# Fitting a helical minibinder to a DUF6155 family protein

The target is a DUF6155 family protein from Bacillaceae, possibly a single domain of it: MKLKVTDLKRQLKSYEQKELIDLIADLHKKNKDVQSYLSVRFLGEEAAKELFEQAKKNIANEFFPERGFGKLQLNIAKKAISDFKKFTEDGLRTTDLMLYYVEQGVKFTSIYGDINESFI

The starting binder has 73 residues: DVEELKRRFKRLKKFFKKVYKKVRKALKKRGGSGDDIDELLEFMMDQLDEVMDNLEEYEEEEEEEEEEEEDED

Modelled complex:
């Protein structure tokens, strides 16, 4: 059972401004997606750049983690790209992330191919 | 920068073809399967296709701006 937007608005109409501020601040603490969305909204380009760099780190860690070999959990990389697009609506940087993903993937598969040939 | 993305795309497309052939040859030589690697290669192809579509869209915008500048001659 999910709270409908119209019912939510009705409940919030009785809140004072301080209560609304506190609620939004609490949502920001509890949910990373809300935090990212609000950061872009209020901090602009600097926040978008940080999200871009974080998305690149998430992609790279799927191929070249600090420990072990890449796990190739493609859904994590897909989510990193789609979340960035959703939070920023920056088409150019989203395309850059797609290129970066393939660049990292090509690098990984080149190493993987060499290793596999050695073990034959 | 659209021009930087275009250069990276063209270079990456060439490297991807080489890596794809190399990896497929290595897997065939072993006689084994690489389901995770096959899925990775397919997803990378999908991403390159989407990048190409995006770059074509940006290229249309850039051509419209250049036509306005060239008309000054």

The site is mostly helical. The binder's first helix runs along target Leu92, Asp96, Leu99, Glu103, Val106 and Thr109, while its second lies against target Leu74, Lys78, Thr95, Met98, Tyr101 and Val102. Binder residues named here are numbered 58 or below, and target residues 63 or above.

All structures and outcomes are computer predictions, not measurements. Each variant is made from the best design so far and compared with it.

## The two helices and their hydrophobic bed

What happens when the binder's first helix takes Leu5 to Phe and Arg8 to Lys?

Prediction: The variant ranks far lower. Leu5 originally nestles among target Leu92, Thr95, Asp96 and Leu99, and Arg8 forms salt bridges with Asp96 and Glu103. The variant cannot be placed reliably on the target. Phenylalanine may crowd the site, and lysine may span the acids less well, but the two effects cannot be separated.

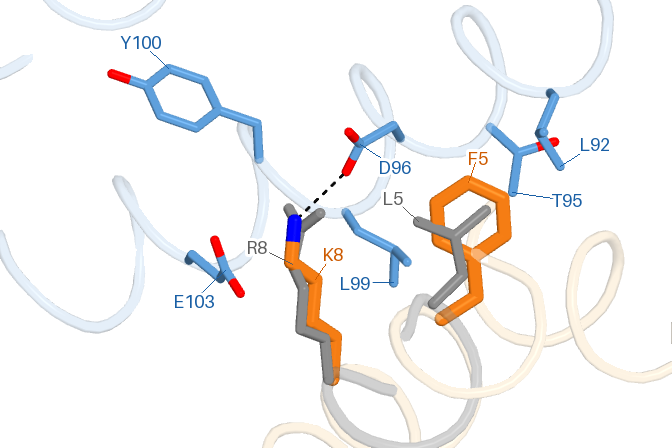
Leu5 to Phe and Arg8 to Lys near target Leu92, Asp96, Leu99 and Glu103, with old side chains gray, new ones orange and target residues blue. Throughout, dashed lines are the polar contacts of just the one model drawn; a bond that most other predictions lack is treated as absent in the text.

How does the second helix respond to Leu40 to Ala with Gln47 to Trp?

Prediction: Predicted binding is greatly reduced. Leu40 rests against target Phe63, Leu72 and Tyr101, whereas alanine only grazes Leu74. Trp47 keeps glutamine's contact with Met98 and adds Lys78, Ile81 and Tyr101. The binder shifts, bringing its first helix against target Phe119. The added contacts apparently cannot offset the lost packing or the changed seating.

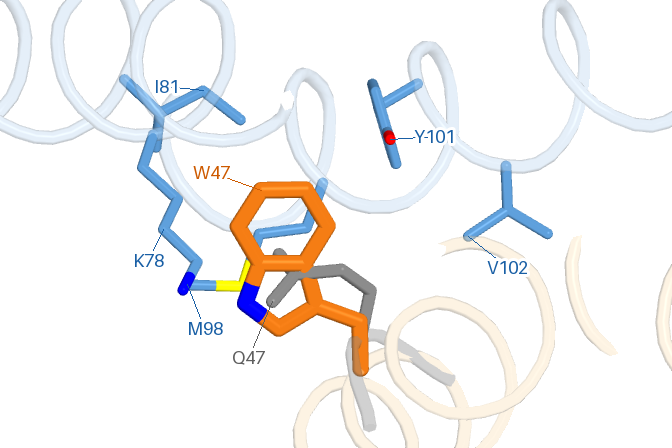
Gln47 to Trp beside target Lys78, Ile81, Met98, Tyr101 and Val102.

What about Ile37 to Leu and Val51 to Trp, in the same helix?

Prediction: This variant is predicted to bind much more weakly, and its placement is uncertain. Ile37 is peripheral, just brushing target Leu72, but Val51 sits against Thr95, Met98 and Leu99. A large indole ring probably has no room there.

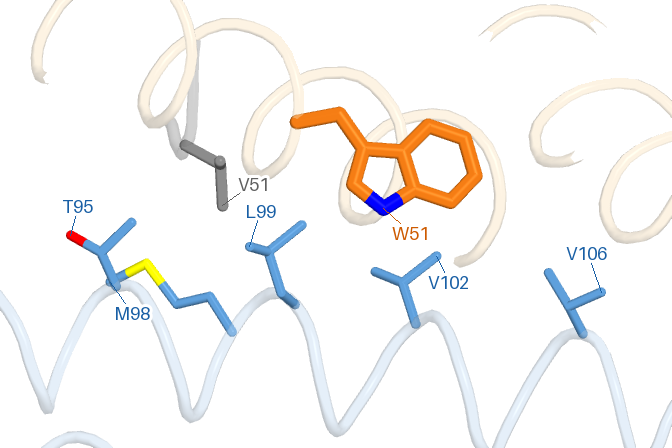
Val51 to Trp, laid onto the earlier design's pose, with target Thr95, Met98, Leu99, Val102 and Val106.

Does it matter if Phe16 to Lys and Lys29 to Ile in the first helix accompany Tyr58 to Met in the second?

Prediction: Predicted binding is essentially unchanged. Lys16 gives up phenylalanine's contact with target Val106, which binder Leu12 also loses, and position 29 stays clear of the target. Met58 still touches Leu92 but lacks tyrosine's hydrogen bonds to the backbone of Gly91 and Leu92. Those bonds appear dispensable.

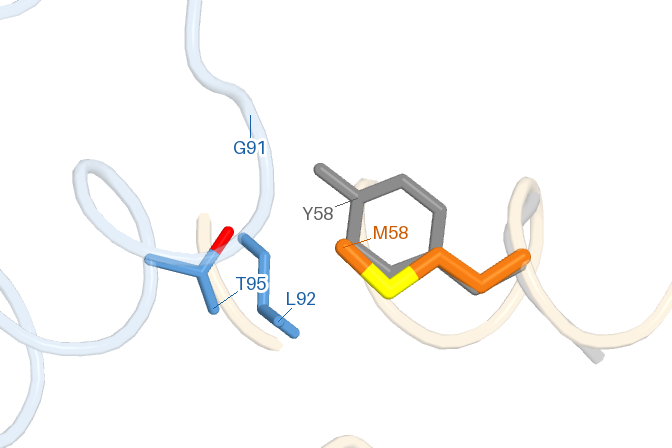
Tyr58 to Met beside target Gly91, Leu92 and Thr95.

What follows from Leu12 to Ile, Glu50 to Arg and Asn54 to Gln?

Prediction: The variant ranks about level. Ile12 keeps target Val102 and Glu103 but lets go of Val106. Arg50 leans on Met98 as glutamate does, suggesting that charge matters little there. The longer Gln54 loses asparagine's hydrogen bond to Thr95 and scarcely meets that residue, at no evident net cost.

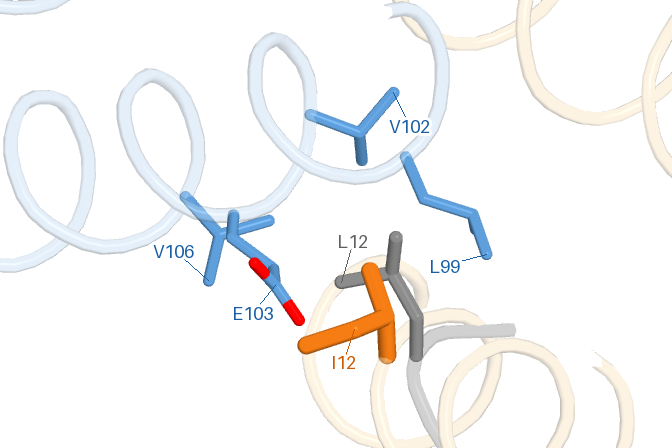
Leu12 to Ile near target Leu99, Val102, Glu103 and Val106.

How do Leu5 to Pro, Phe9 to His and Leu48 to Met fare together?

Prediction: The predicted effect is strongly negative, and no dependable arrangement of the complex emerges. Leu5 and Phe9 normally cover target Leu99, while Leu48 meets Val102. Proline can disrupt a helix and histidine is more polar than phenylalanine, so either could undermine this hydrophobic patch. Met48 may also contribute.

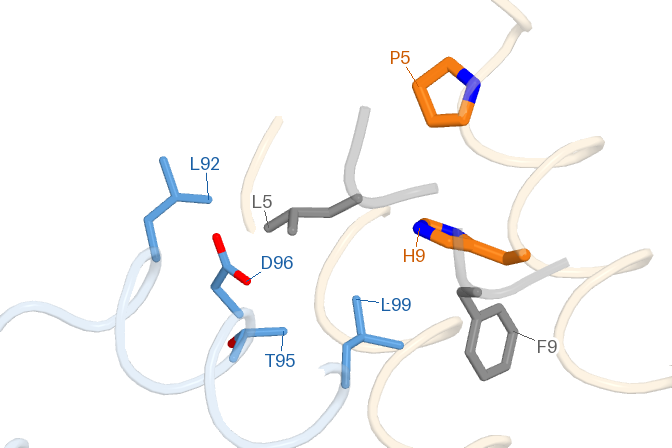
Leu5 to Pro and Phe9 to His, laid onto the earlier design's pose, with target Leu92, Thr95, Asp96 and Leu99.

## Around target Lys78, Tyr101 and Leu99

What if Ile37 to Leu is paired with Glu50 to Lys?

Prediction: No clear change in affinity is expected. Leu37 trades a faint contact with target Leu72 for one with Tyr112, and Lys50 stays against Met98. Since Leu37 is tolerated here, tryptophan becomes the likely cause of the earlier drop with Val51 to Trp.

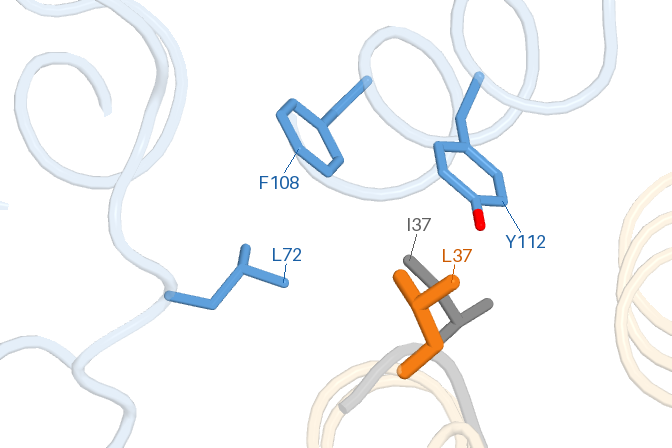
Ile37 to Leu among target Leu72, Phe108 and Tyr112.

What comes of Asp1 to Asn at the binder's tip, Phe16 to Thr in the first helix and Phe43 to Glu in the second?

Prediction: Predicted binding is improved, and this becomes the best design so far. Phe43 lies against target Lys78 and Tyr101. Glutamate keeps both, adds Leu74, and forms a salt bridge to Lys78 and a hydrogen bond to Tyr101, which suits a partly polar patch. Thr16 retains Val106, while Asn1 loses a marginal contact with Leu92.

Elsewhere, binder Leu41 gains target Thr109, Met44 gains Val106 and Gln47 gains Tyr101, though Leu12, Glu39 and Leu40 lose some packing. No single replacement can take the credit, and all three are carried forward.

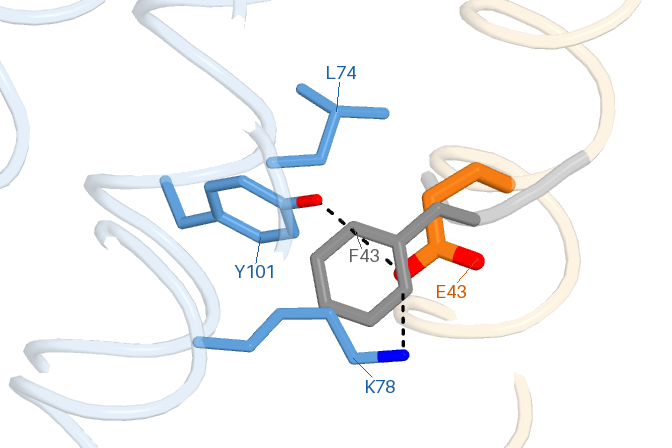
Phe43 to Glu with target Leu74, Lys78 and Tyr101.

On this new background, what do Leu5 to Phe and Leu40 to Ala do?

Prediction: The pair is expected to reduce affinity. Phe5 keeps target Leu92, Asp96 and Leu99 but loses Thr95, as does binder Leu55. Leu40, now resting on Leu74, becomes an alanine that hardly reaches Leu74 or Thr109. Both replacements have appeared in lower-ranking variants, and either loss of fit could be responsible.

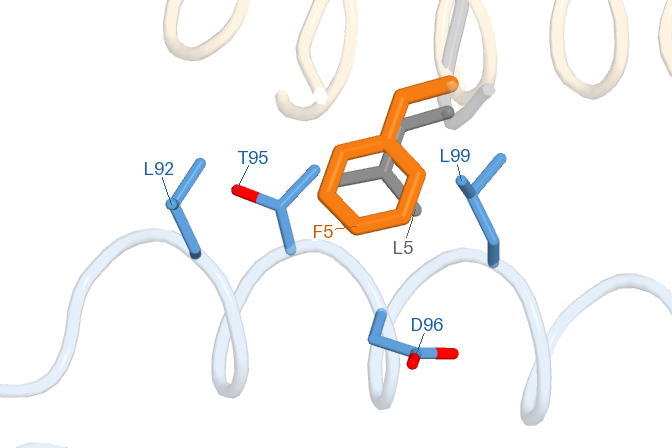
Leu5 to Phe among target Leu92, Thr95, Asp96 and Leu99.

How do Leu5 to Ile and Leu48 to Phe compare?

Prediction: The variant ranks lower than the best design so far. Ile5 holds target Leu92 and Asp96 but loses Thr95 and Leu99, and Phe48 keeps only a trace of leucine's contact with Val102. Both new side chains are hydrophobic, so shape seems to matter: isoleucine branches closer to the backbone, and phenylalanine is broad and rigid.

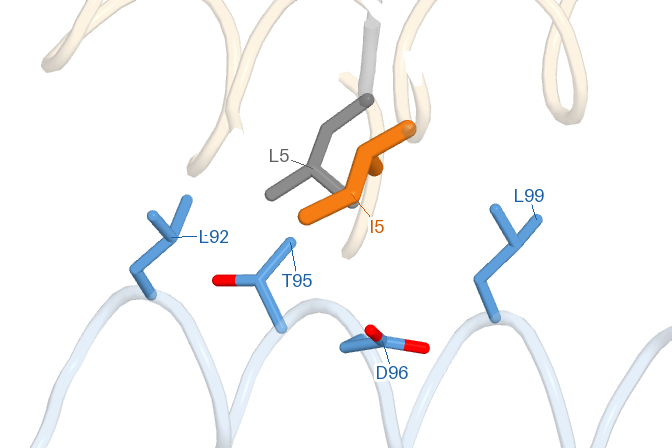
Leu5 to Ile among target Leu92, Thr95, Asp96 and Leu99.

What if Thr16 to Phe and Glu43 to Phe restore the original residues, alongside Leu27 to Arg?

Prediction: The ranking hardly moves. Phe43 touches target Leu74, Lys78 and Tyr101 without the salt bridge or hydrogen bond. Phe16 meets Val106, binder Leu12 regains that residue, and position 27 stays off the interface. Glu43's polar bonds are therefore not clearly essential, and the contacts do not fully explain the earlier gain.

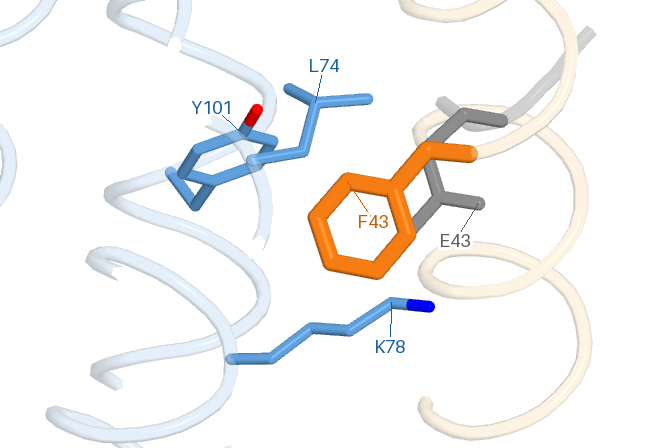
Glu43 to Phe with target Leu74, Lys78 and Tyr101.

How does the second helix take Glu50 to Gln with Val51 to Asp?

Prediction: Much weaker binding is predicted. Gln50 loses an already faint contact with target Met98. Asp51 stays against Met98 and Leu99 but loses Thr95, and binder Asn54 drops its hydrogen bond to Thr95. Because position 50 tolerates other replacements, the likely cause is a charge pressed into a hydrophobic patch without a partner.

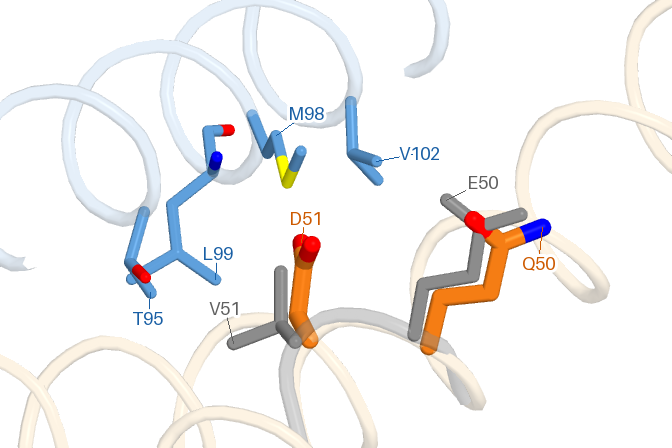
Val51 to Asp and Glu50 to Gln near target Thr95, Met98, Leu99 and Val102.

## The rim of the interface

What is the effect of Phe15 to Glu in the first helix and Tyr58 to Leu in the second?

Prediction: The variant is predicted to bind more tightly and becomes the best design so far, so both replacements are kept. Glu15 maintains the contact with target Val106. Leu58 rests on Gly91 and Leu92 without tyrosine's hydrogen bond to the Gly91 backbone.

Farther along, binder Lys22 and Val23 gain target Ile115 and Arg30 forms a salt bridge with Asp114, while Met44 loses Val106. Closer engagement of that target loop may help, but neither replacement is tested alone.

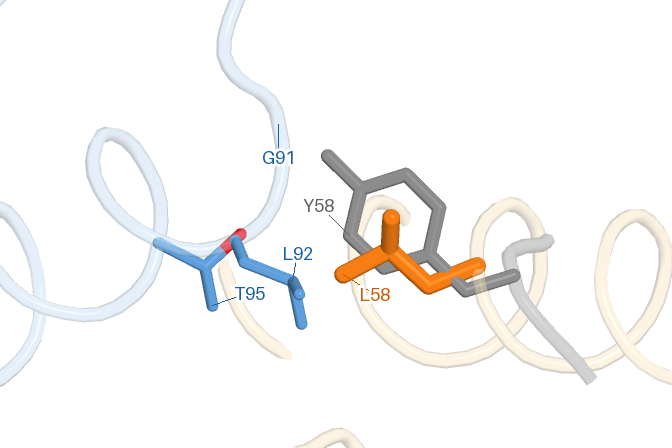
Tyr58 to Leu beside target Gly91, Leu92 and Thr95.

Do Asn54 to Met and Glu57 to Ile alter the picture?

Prediction: The predicted effect is neutral. Met54 keeps target Met98 but gives up asparagine's packing and hydrogen bond with Thr95. Position 57 makes no lasting contact in either form. As with Gln54, that hydrogen bond appears optional.

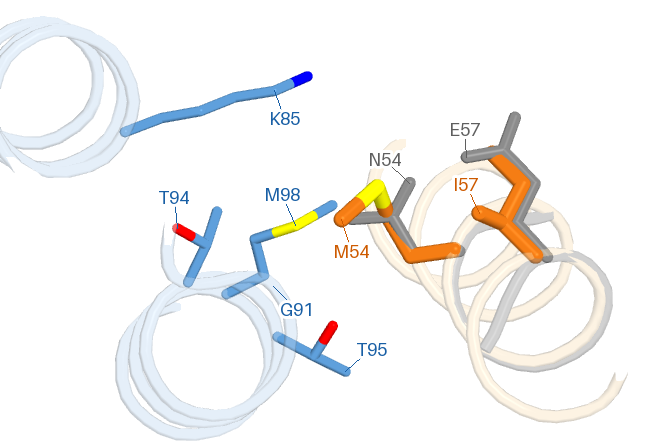
Asn54 to Met and Glu57 to Ile near target Lys85, Gly91, Thr94, Thr95 and Met98.

What about Gly31 to Lys in the binder's connecting loop, with Gln47 to Met?

Prediction: Predicted binding stays about the same. Position 31 remains away from the target. Met47 keeps glutamine's contacts with target Met98, Tyr101 and Val102 and extends to Lys78 and Ile81. Binder Arg11 gains a salt bridge with Glu103, Ile37 reaches Phe108 and Leu40 reaches Phe63. However, Thr16 leaves Val106, and Lys22 and Val23 leave Ile115, so gains and losses may cancel.

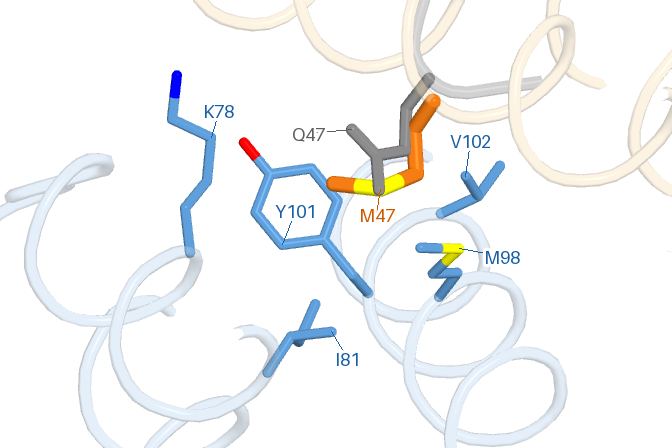
Gln47 to Met with target Lys78, Ile81, Met98, Tyr101 and Val102.

What results from Arg8 to Leu, Val19 to Phe and Leu41 to Gly?

Prediction: The variant ranks much lower and has no trustworthy position on the target. Leucine cannot reproduce Arg8's salt bridges to target Asp96 and Glu103 or its hydrogen bond to the Asp96 backbone. Phenylalanine may be too large where Val19 meets Val106 and Thr109. Glycine removes the Leu41 side chain that touches Thr109 and may loosen the helix. Any of these could account for the drop.

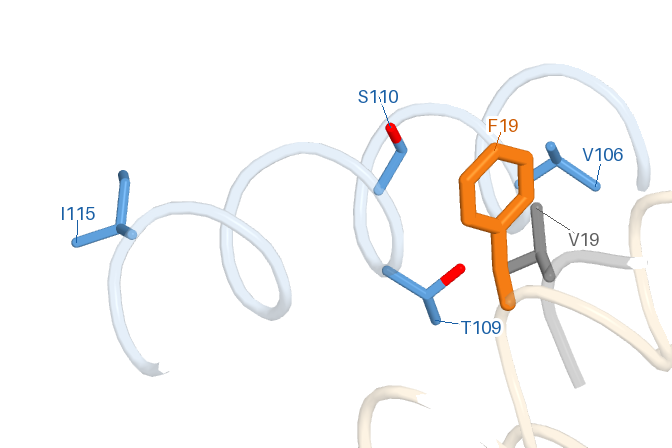
Val19 to Phe near target Val106, Thr109, Ser110 and Ile115.

Does Gln47 to Met behave differently with Gly32 to Thr as its partner in the loop?

Prediction: The variant ranks level with the best design so far. Position 32 stays off the target, and Met47 again adds Lys78 and Ile81 to glutamine's contacts. Binder Lys22 pairs with target Asp114, Glu39 meets Leu74 and Leu40 meets Phe63, but the same contacts with Val106 and Ile115 disappear. Methionine seems to redistribute the packing without a net benefit.

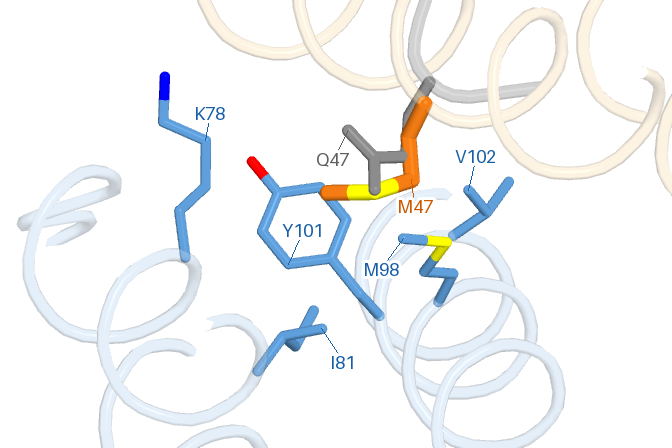
Gln47 to Met among target Lys78, Ile81, Met98, Tyr101 and Val102.

## What the target favors

The best design overall carries Asp1 to Asn, Phe15 to Glu, Phe16 to Thr, Phe43 to Glu and Tyr58 to Leu. It ranks higher than the start, and its interface is confidently predicted.

Its sequence is: NVEELKRRFKRLKKETKKVYKKVRKALKKRGGSGDDIDELLEEMMDQLDEVMDNLEELEEEEEEEEEEEEDED

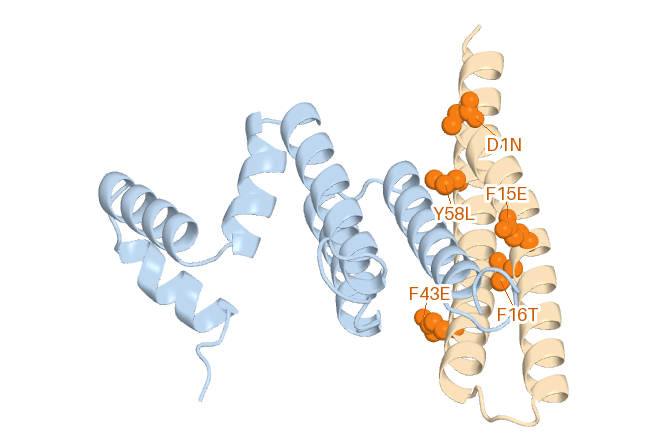
The whole final complex, with the target pale blue, the binder pale orange and side chains that differ from the start as orange spheres.

The predictions favor a closely fitted hydrophobic core over target Leu92, Met98, Leu99 and Val102. Binder Val51 gives the clearest lesson: keep it small and nonpolar. Leucine is favored at binder positions 5, 40 and 48, and arginine at 8, facing target Asp96 and Glu103, although these are only ever replaced in combination. Binder Phe9, Leu12, Val19, Leu41 and Met44 complete the packing.

The rim is more permissive. Binder position 43 accepts glutamate or phenylalanine beside target Lys78 and Tyr101, and position 47 accepts glutamine or methionine. Positions 15, 16 and 58 need not be aromatic, and 50 and 54 tolerate varied chemistry.

The predictions argue against bulk or negative charge at binder position 51. More tentatively, they discourage proline in the first helix, larger rings at 5, 19, 47 or 48, and trimming Leu40 or Leu41 to alanine or glycine, respectively.